# Shaping a helical minibinder against a SocA-like Panacea domain

A tyrosine on a loop of the target, the antitoxin SocA-like Panacea domain-containing protein, joins a tryptophan and a second tyrosine in an aromatic cluster. A 69-residue minibinder lays its second helix across this cluster, while its first helix meets one edge of the site. All structures and binding effects here are computed rather than measured, and may be mistaken.

Target sequence: MNNKDMIKLERPYNAMDVANHVVQYFIDTNHKIPNLLLLKILYYLQADSLRQLGTPLFNGKIEKWGYGPVEPEVYSYFKSYGAAPIDSTAQYVEIGNDGSWHLINPINRQLQSQDVSVINKLANEIYNKYGDKPFQLVSKTHKEPMWSKDESKIRSGAMHIPYDNEEIREYFSNQGNWPWEN

Starting binder sequence: MATREERLEALEEIYESLARLLEALERVKKVVDDEEALKKIEDLFDEAILGSNFAILAFQEYIREQEKQ

Here is the predicted structure of the unmutated complex.
Amino acid sequence: MNNKDMIKLERPYNAMDVANHVVQYFIDTNHKIPNLLLLKILYYLQADSLRQLGTPLFNGKIEKWGYGPVEPEVYSYFKSYGAAPIDSTAQYVEIGNDGSWHLINPINRQLQSQDVSVINKLANEIYNKYGDKPFQLVSKTHKEPMWSKDESKIRSGAMHIPYDNEEIREYFSNQGNWPWEN
Amino acid sequence: MATREERLEALEEIYESLARLLEALERVKKVVDDEEALKKIEDLFDEAILGSNFAILAFQEYIREQEKQ
Repeated sequence: MNNKDMIKLERPYNAMDVANHVVQYFIDTNHKIPNLLLLKILYYLQADSLRQLGTPLFNGKIEKWGYGPVEPEVYSYFKSYGAAPIDSTAQYVEIGNDGSWHLINPINRQLQSQDVSVINKLANEIYNKYGDKPFQLVSKTHKEPMWSKDESKIRSGAMHIPYDNEEIREYFSNQGNWPWEN
Repeated sequence: MATREERLEALEEIYESLARLLEALERVKKVVDDEEALKKIEDLFDEAILGSNFAILAFQEYIREQEKQ
């Protein structure tokens, strides 16, 4: 890929651009990951941006599902893999302000280099600690008050309850609550 | 006590069931024209798909932990 042809993206990103970066990173390091792990990594990447910068890494809402936090567009684009390791980035559709549909190819799209460094470090830490322990990772998210305060609604079948970014920021801004070294 | 082979066979059955579930959803999407009805049906499919993903990955974790013991 030629660097002069790269599209340099600005924060907050489309969630699919962050997801595609994480997917490609793990492909390149030969540690391909399943969708469930990708979704939890995205949640903690968003939380890290909120706690450190006060602003989201990516647009859109993360939702409270029975199996923990989910970014629903990313889930949808990668769900055809089932539980198998994701072995390719995904094209996605973006609707412009004029209602036009644009098919976005992840090739040539680049996150800011300082974000890439932070993303790769945290994603690696989560993979190294929980990549083979998905039950424990989901359980960790269930114990966080943002999820657990809505547990009875979620267990009763409510889907699409959004996380509140300010609640995420407040909780993880307390250093004792942040579970990662990075 | 179950053998490693019995556990791997059960795991393969879950993978096959998930593949059939994903295929069934794609067929349903082709025959449901009502956007509201499709959204409700798809939500139920997504719950089952993600639950099956979790079951596979949790069972793989269980199998790996048994091999360490």

Each trial makes one or two replacements in the working design, the best binder so far, and is judged against it.

## Around Y67 and the edges of the site

Trial 1 introduces G51W in helix 2, and the modelled interface deteriorates sharply. Binder G51 only grazes target Y67, and the variant cannot be placed reliably. Glycine has no side chain, so a likely explanation is that there is no room here for an indole ring.

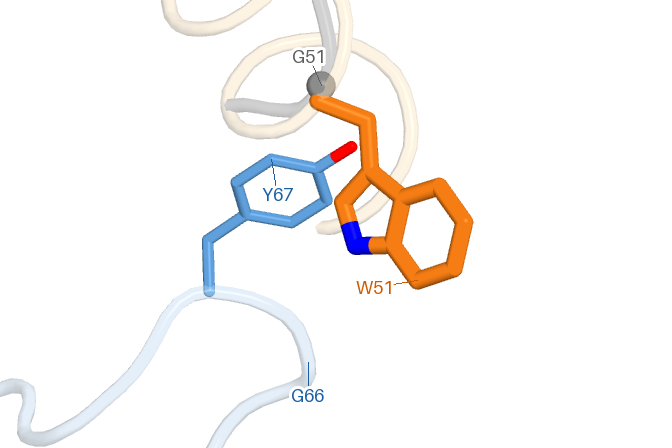
G51W beside target G66 and Y67, with the old side chain gray, the new one orange and target residues blue. Only one of the repeated predictions is pictured each time, with dashes for its possible hydrogen bonds; only those that persist from model to model count as bonds in the text.

Trial 2 pairs E47N with R64L, both in helix 2, and is predicted to bind much more weakly. Binder E47 brushes target Y67 and M159, while R64 rests against target D132 and hydrogen-bonds to its backbone. A leucine side chain cannot make that bond, but the variant's placement is uncertain and either replacement could contribute.

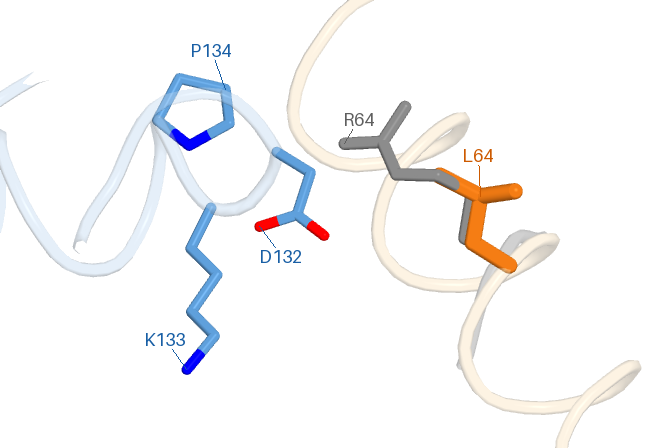
R64L near target D132, K133 and P134.

In trial 3, K39R in helix 2 is predicted to be harmless, though it brings no gain. The lysine has only a glancing contact with target H160, and the arginine finds no lasting partner. The charge is conserved, and the working design keeps K39.

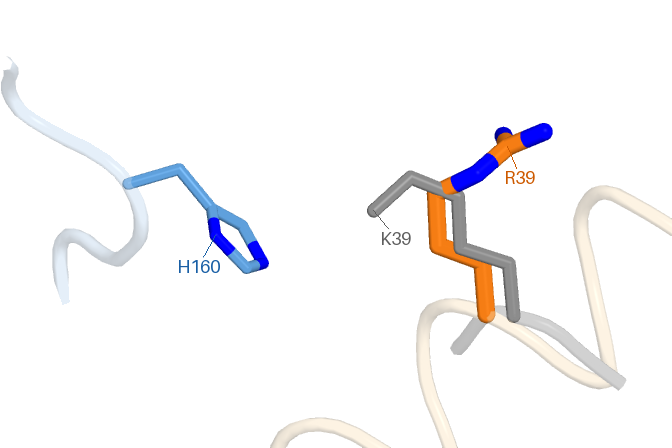
K39R beside target H160.

Trial 4, G51I, underperforms badly in silico. The glycine's light contact with target Y67 gives way to a complex with no dependable arrangement. Two differently shaped bulky residues have now fared poorly here, which supports the idea that space is tight.

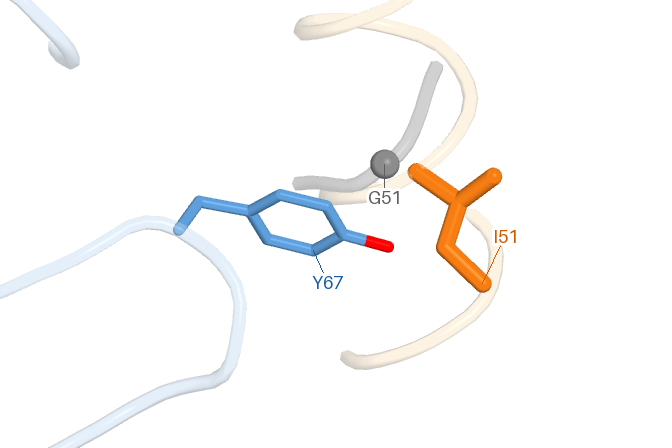
G51I next to target Y67.

## The aromatic cluster and its neighbouring loops

Trial 5 combines D43I and N53Y in helix 2 and is predicted to impair binding. Binder D43 lies against target M159 and H160, hydrogen-bonding to the histidine, while N53 bonds to the backbone of target G82 and A83. The new contacts are uncertain, but isoleucine has no polar side-chain group and tyrosine is probably too long to copy the asparagine's bonds.

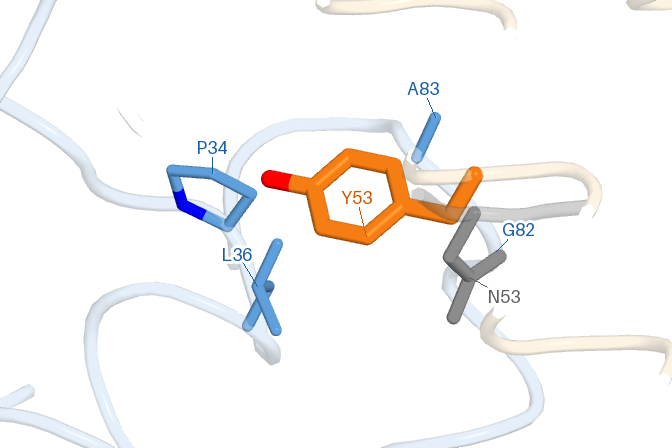
N53Y among target P34, L36, G82 and A83.

With L22N in helix 1 and L50V in helix 2, trial 6 sees the modelled interface deteriorate. Binder L22 touches target S80, and L50 nestles among the target's aromatic W65, Y67 and Y75. The variant has no trustworthy placement. Both replacements remove nonpolar surface, a plausible cost that cannot be divided between them.

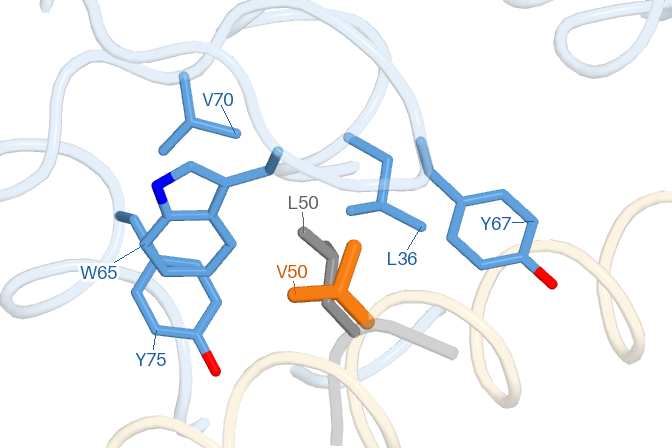
L50V with target L36, W65, Y67, V70 and Y75.

Trial 7 makes R64Y alone, and the variant is predicted to bind more weakly. Where the tyrosine settles is unclear. Its rigid, neutral ring may be a poor substitute for the flexible, positive side chain that reaches the backbone of target D132.

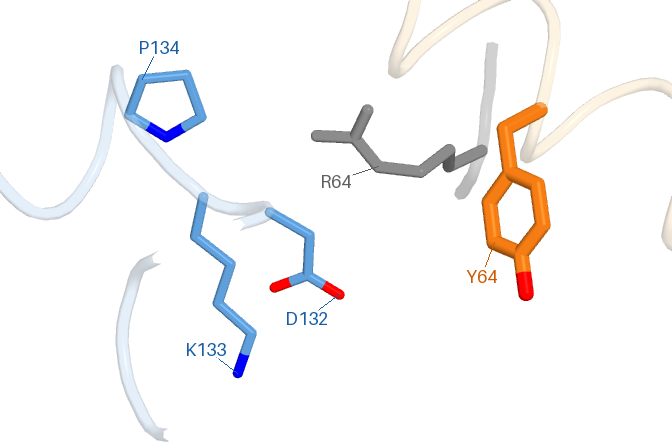
R64Y alongside target D132, K133 and P134.

Trial 8, L50K with E61D in helix 2, is predicted to be very harmful. Binder L50 occupies the aromatic cluster, while E61 lies along target K133 and P134 and hydrogen-bonds to Q136. No reliable complex emerges. Lysine would bring a charge into largely nonpolar surroundings, and aspartate would shorten the reach of position 61. The starting binder remains the working design.

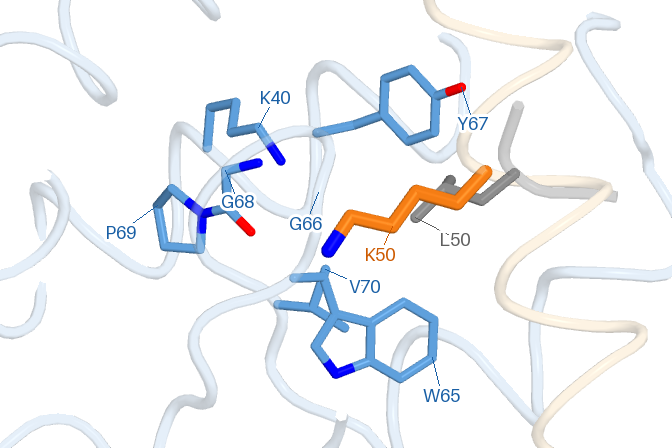
L50K, with the variant laid onto the earlier design's pose, near target K40, W65, Y67 and V70.

## The flank from A83 to F135

Trial 9 makes F54T and E61Q in helix 2, and the modelled interface improves. Binder F54 contacts target L36, Y67, F135 and V138, whereas the smaller T54 keeps only L36 and Y67. Q61 lies against target D132 and K133, without the glutamate's bond to Q136.

Elsewhere, binder L50 gains target L36 and binder E47 gains target M159. Target K79 loses its salt bridge to binder E42 and acquires a like-charged neighbour in binder K29. These mixed changes suggest that the helix settles differently, though neither replacement can take the credit alone. Both enter the working design.

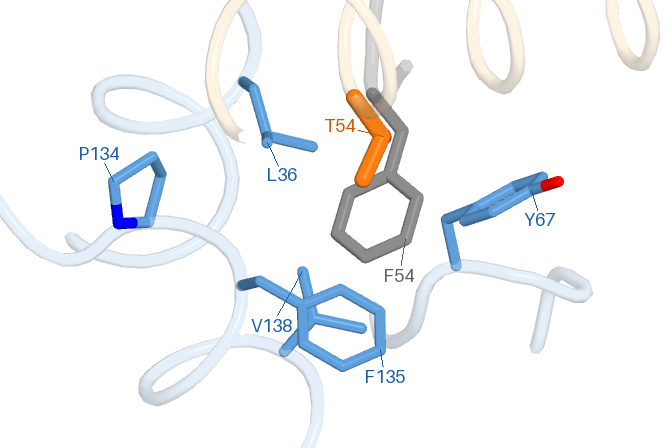
F54T among target L36, Y67, P134, F135 and V138.

Trial 10 tests R64L by itself, and it underperforms in silico. Binder R64 now makes a salt bridge with target D132 as well as the backbone hydrogen bond, while leucine holds no steady contact. As with tyrosine, a largely nonpolar side chain seems ill suited to this acidic spot.

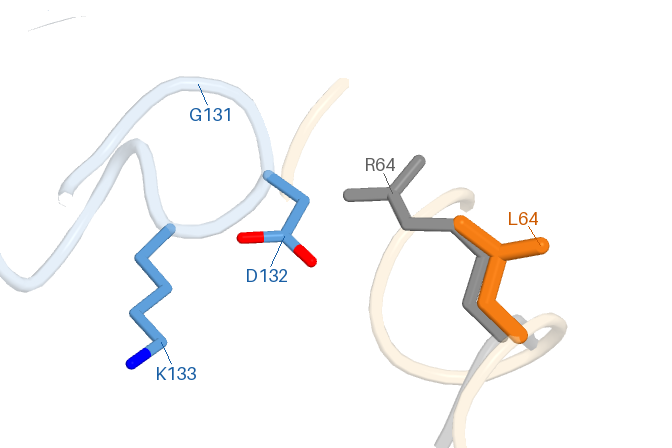
R64L near target G131, D132 and K133.

In trial 11, Y15E in helix 1 and I56W in helix 2 are together predicted to impair binding. Binder Y15 covers target A83 and A84, and glutamate gives up those contacts. W56 reaches only target A83, as isoleucine does. Lost cover over the alanines may outweigh any relief from binder K29 no longer sitting close to target K79, and neither replacement is kept.

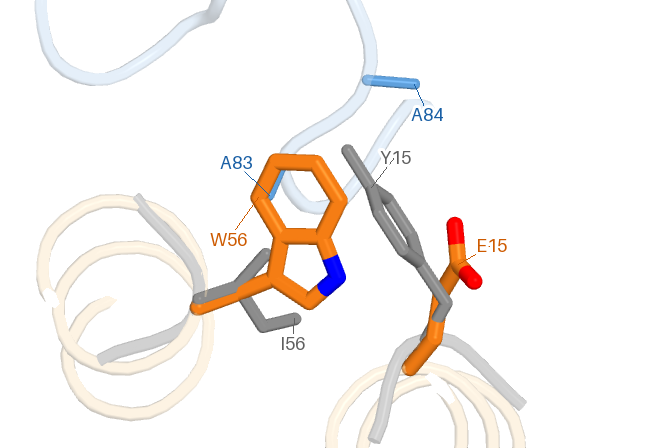
I56W and Y15E beside target A83 and A84.

Trial 12 makes L57A in helix 2 and is predicted to bind more tightly. The leucine touches target P34, L36, A83 and P134, and alanine retains just P134. Binder L18 gains target A83 and binder K29 moves clear of target K79, while binder N53 and T54 lose their packing against target G82 and L36, respectively. The contacts alone do not explain the gain, although alanine favors helices and may let this one seat more comfortably. A57 is carried forward.

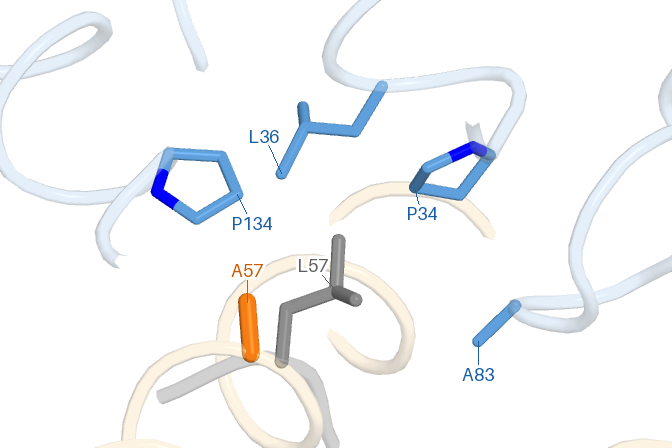
L57A with target P34, L36, A83 and P134.

## The aromatic cluster and the K133 edge

Trial 13 combines L50V with A57L, and the modelled interface deteriorates greatly. V50 still meets target W65, Y67 and Y75 but loses the leucine's reach to L36 and L39. L57 recovers its former contacts, and binder L18 loses target A83. Undoing the previous replacement probably accounts for part of the drop, and its size suggests that the shorter valine adds a cost.

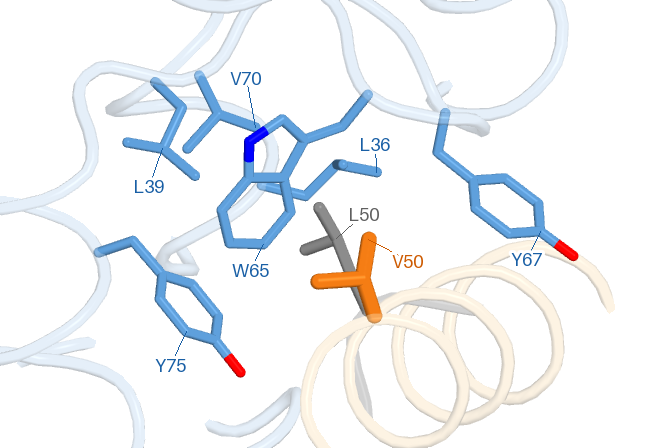
L50V amid target L36, L39, W65, Y67, V70 and Y75.

Trial 14, Q61E with R64N, outperforms the working design in silico. Both Q61 and E61 lie against target K133 and F135, but the hydrogen bond moves from target Q136 to the backbone of F135. N64 only skims target D132, giving up the arginine's bond. Binder A57 gains target F135, and binder N53 loses its bond to target G82.

Target F135 lies near the start of a helix, where exposed backbone NH groups often suit a carboxylate. That may favor E61, but the two effects are not separated. Both replacements join the working design.

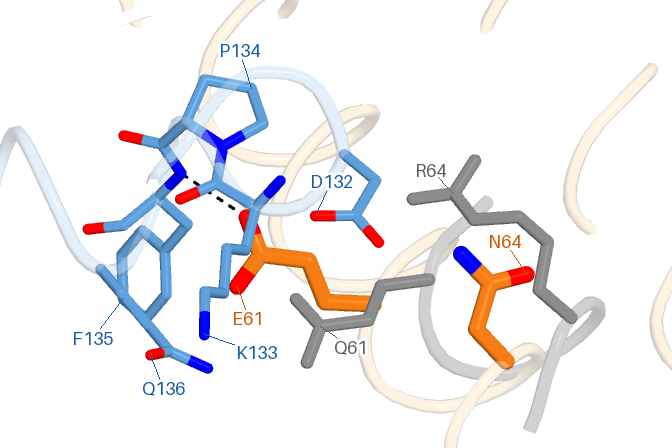
Q61E and R64N along target D132, K133, P134, F135 and Q136.

In trial 15, L50A alone is predicted to weaken binding severely. Alanine keeps target W65 and Y67 but loses L36 and Y75, and neighbouring binder I49 also parts from Y75. This is the cleanest evidence that the aromatic cluster needs a side chain large enough to fill it.

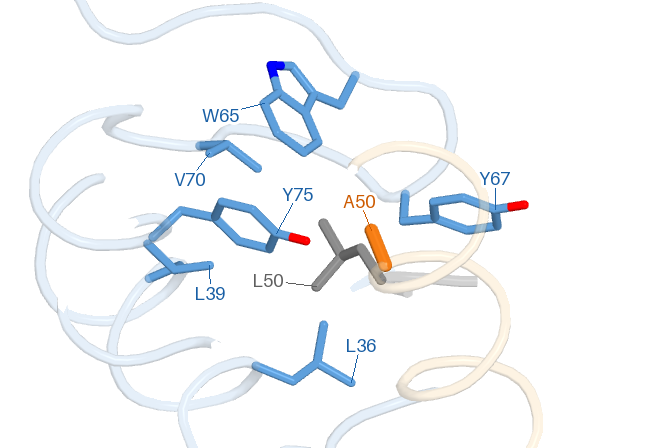
L50A among target L36, L39, W65, Y67, V70 and Y75.

Trial 16 joins L50K to E61L and underperforms by a wide margin in silico. The new contacts cannot be read with confidence. Lysine would again put a charge in the aromatic cluster, and leucine could not reproduce the bond from binder E61 to the backbone of target F135.

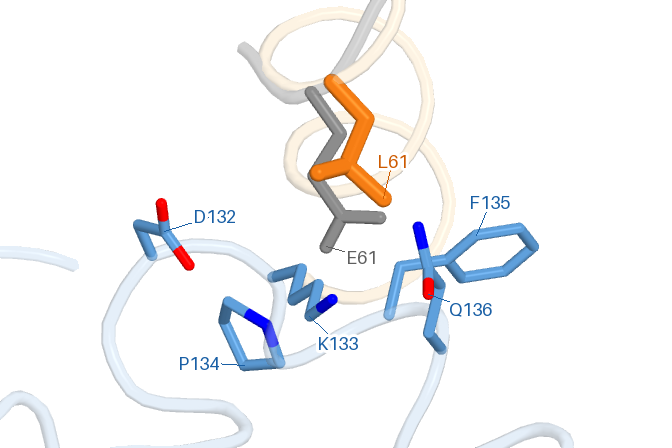
E61L, with the variant laid onto the earlier design's pose, beside target D132 through Q136.

Trial 17 brings L18F in helix 1 together with E61R, and the pair is predicted to be highly harmful. Binder L18 rests on target G82 and A83, and E61 sits against target K133 and F135. With no reliable placement for the variant, the reasons are tentative: phenylalanine may crowd the loop, and arginine may be repelled by K133. The working design is unchanged.

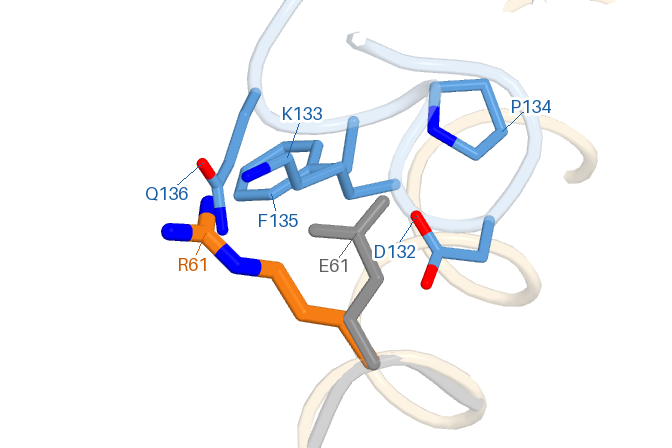
E61R, with the variant laid onto the earlier design's pose, near target D132 through Q136.

## The interface as a whole

The best design is the one from trial 14, which is predicted to bind far more tightly than the start. It carries F54T, L57A and R64N, with position 61 back at glutamate.

Final binder sequence: MATREERLEALEEIYESLARLLEALERVKKVVDDEEALKKIEDLFDEAILGSNTAIAAFQEYINEQEKQ

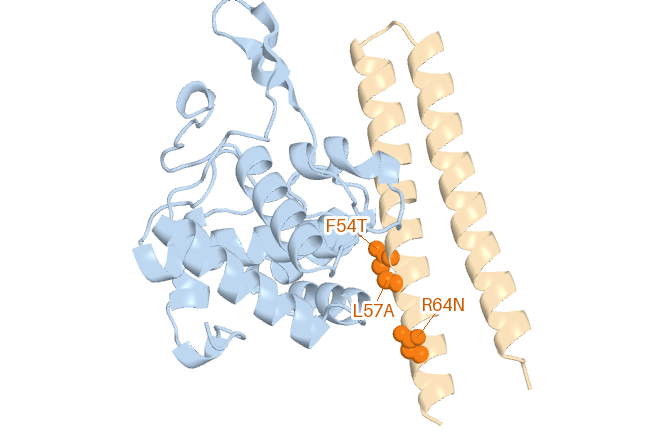
The whole final complex, with the target pale blue, the binder pale orange and the side chains that differ from the start as orange spheres.

The predictions favor a helix anchored by leucine at position 50, set among target L36, W65, Y67 and Y75, with glycine beside it at 51. Polar binder residues surround this anchor, though their individual contributions are largely untested. E42 and D46 form salt bridges with target K79, D46 also bonds to target Y75, K39 and D43 bond to target H160, and N53 bonds to the backbone of target A83. From helix 1, Y15, L18 and L22 cover target S80, G82 and A83.

Toward target P134 and F135, the favored combination is compact side chains at binder positions 54 and 57, glutamate at 61 and a polar residue such as asparagine at 64. The predictions argue against bulk at 51, a shorter or charged residue at 50, leucine at 57, and leucine or tyrosine at 64. Overall, they favor filling the aromatic cluster while keeping the side chains on its flank small or polar.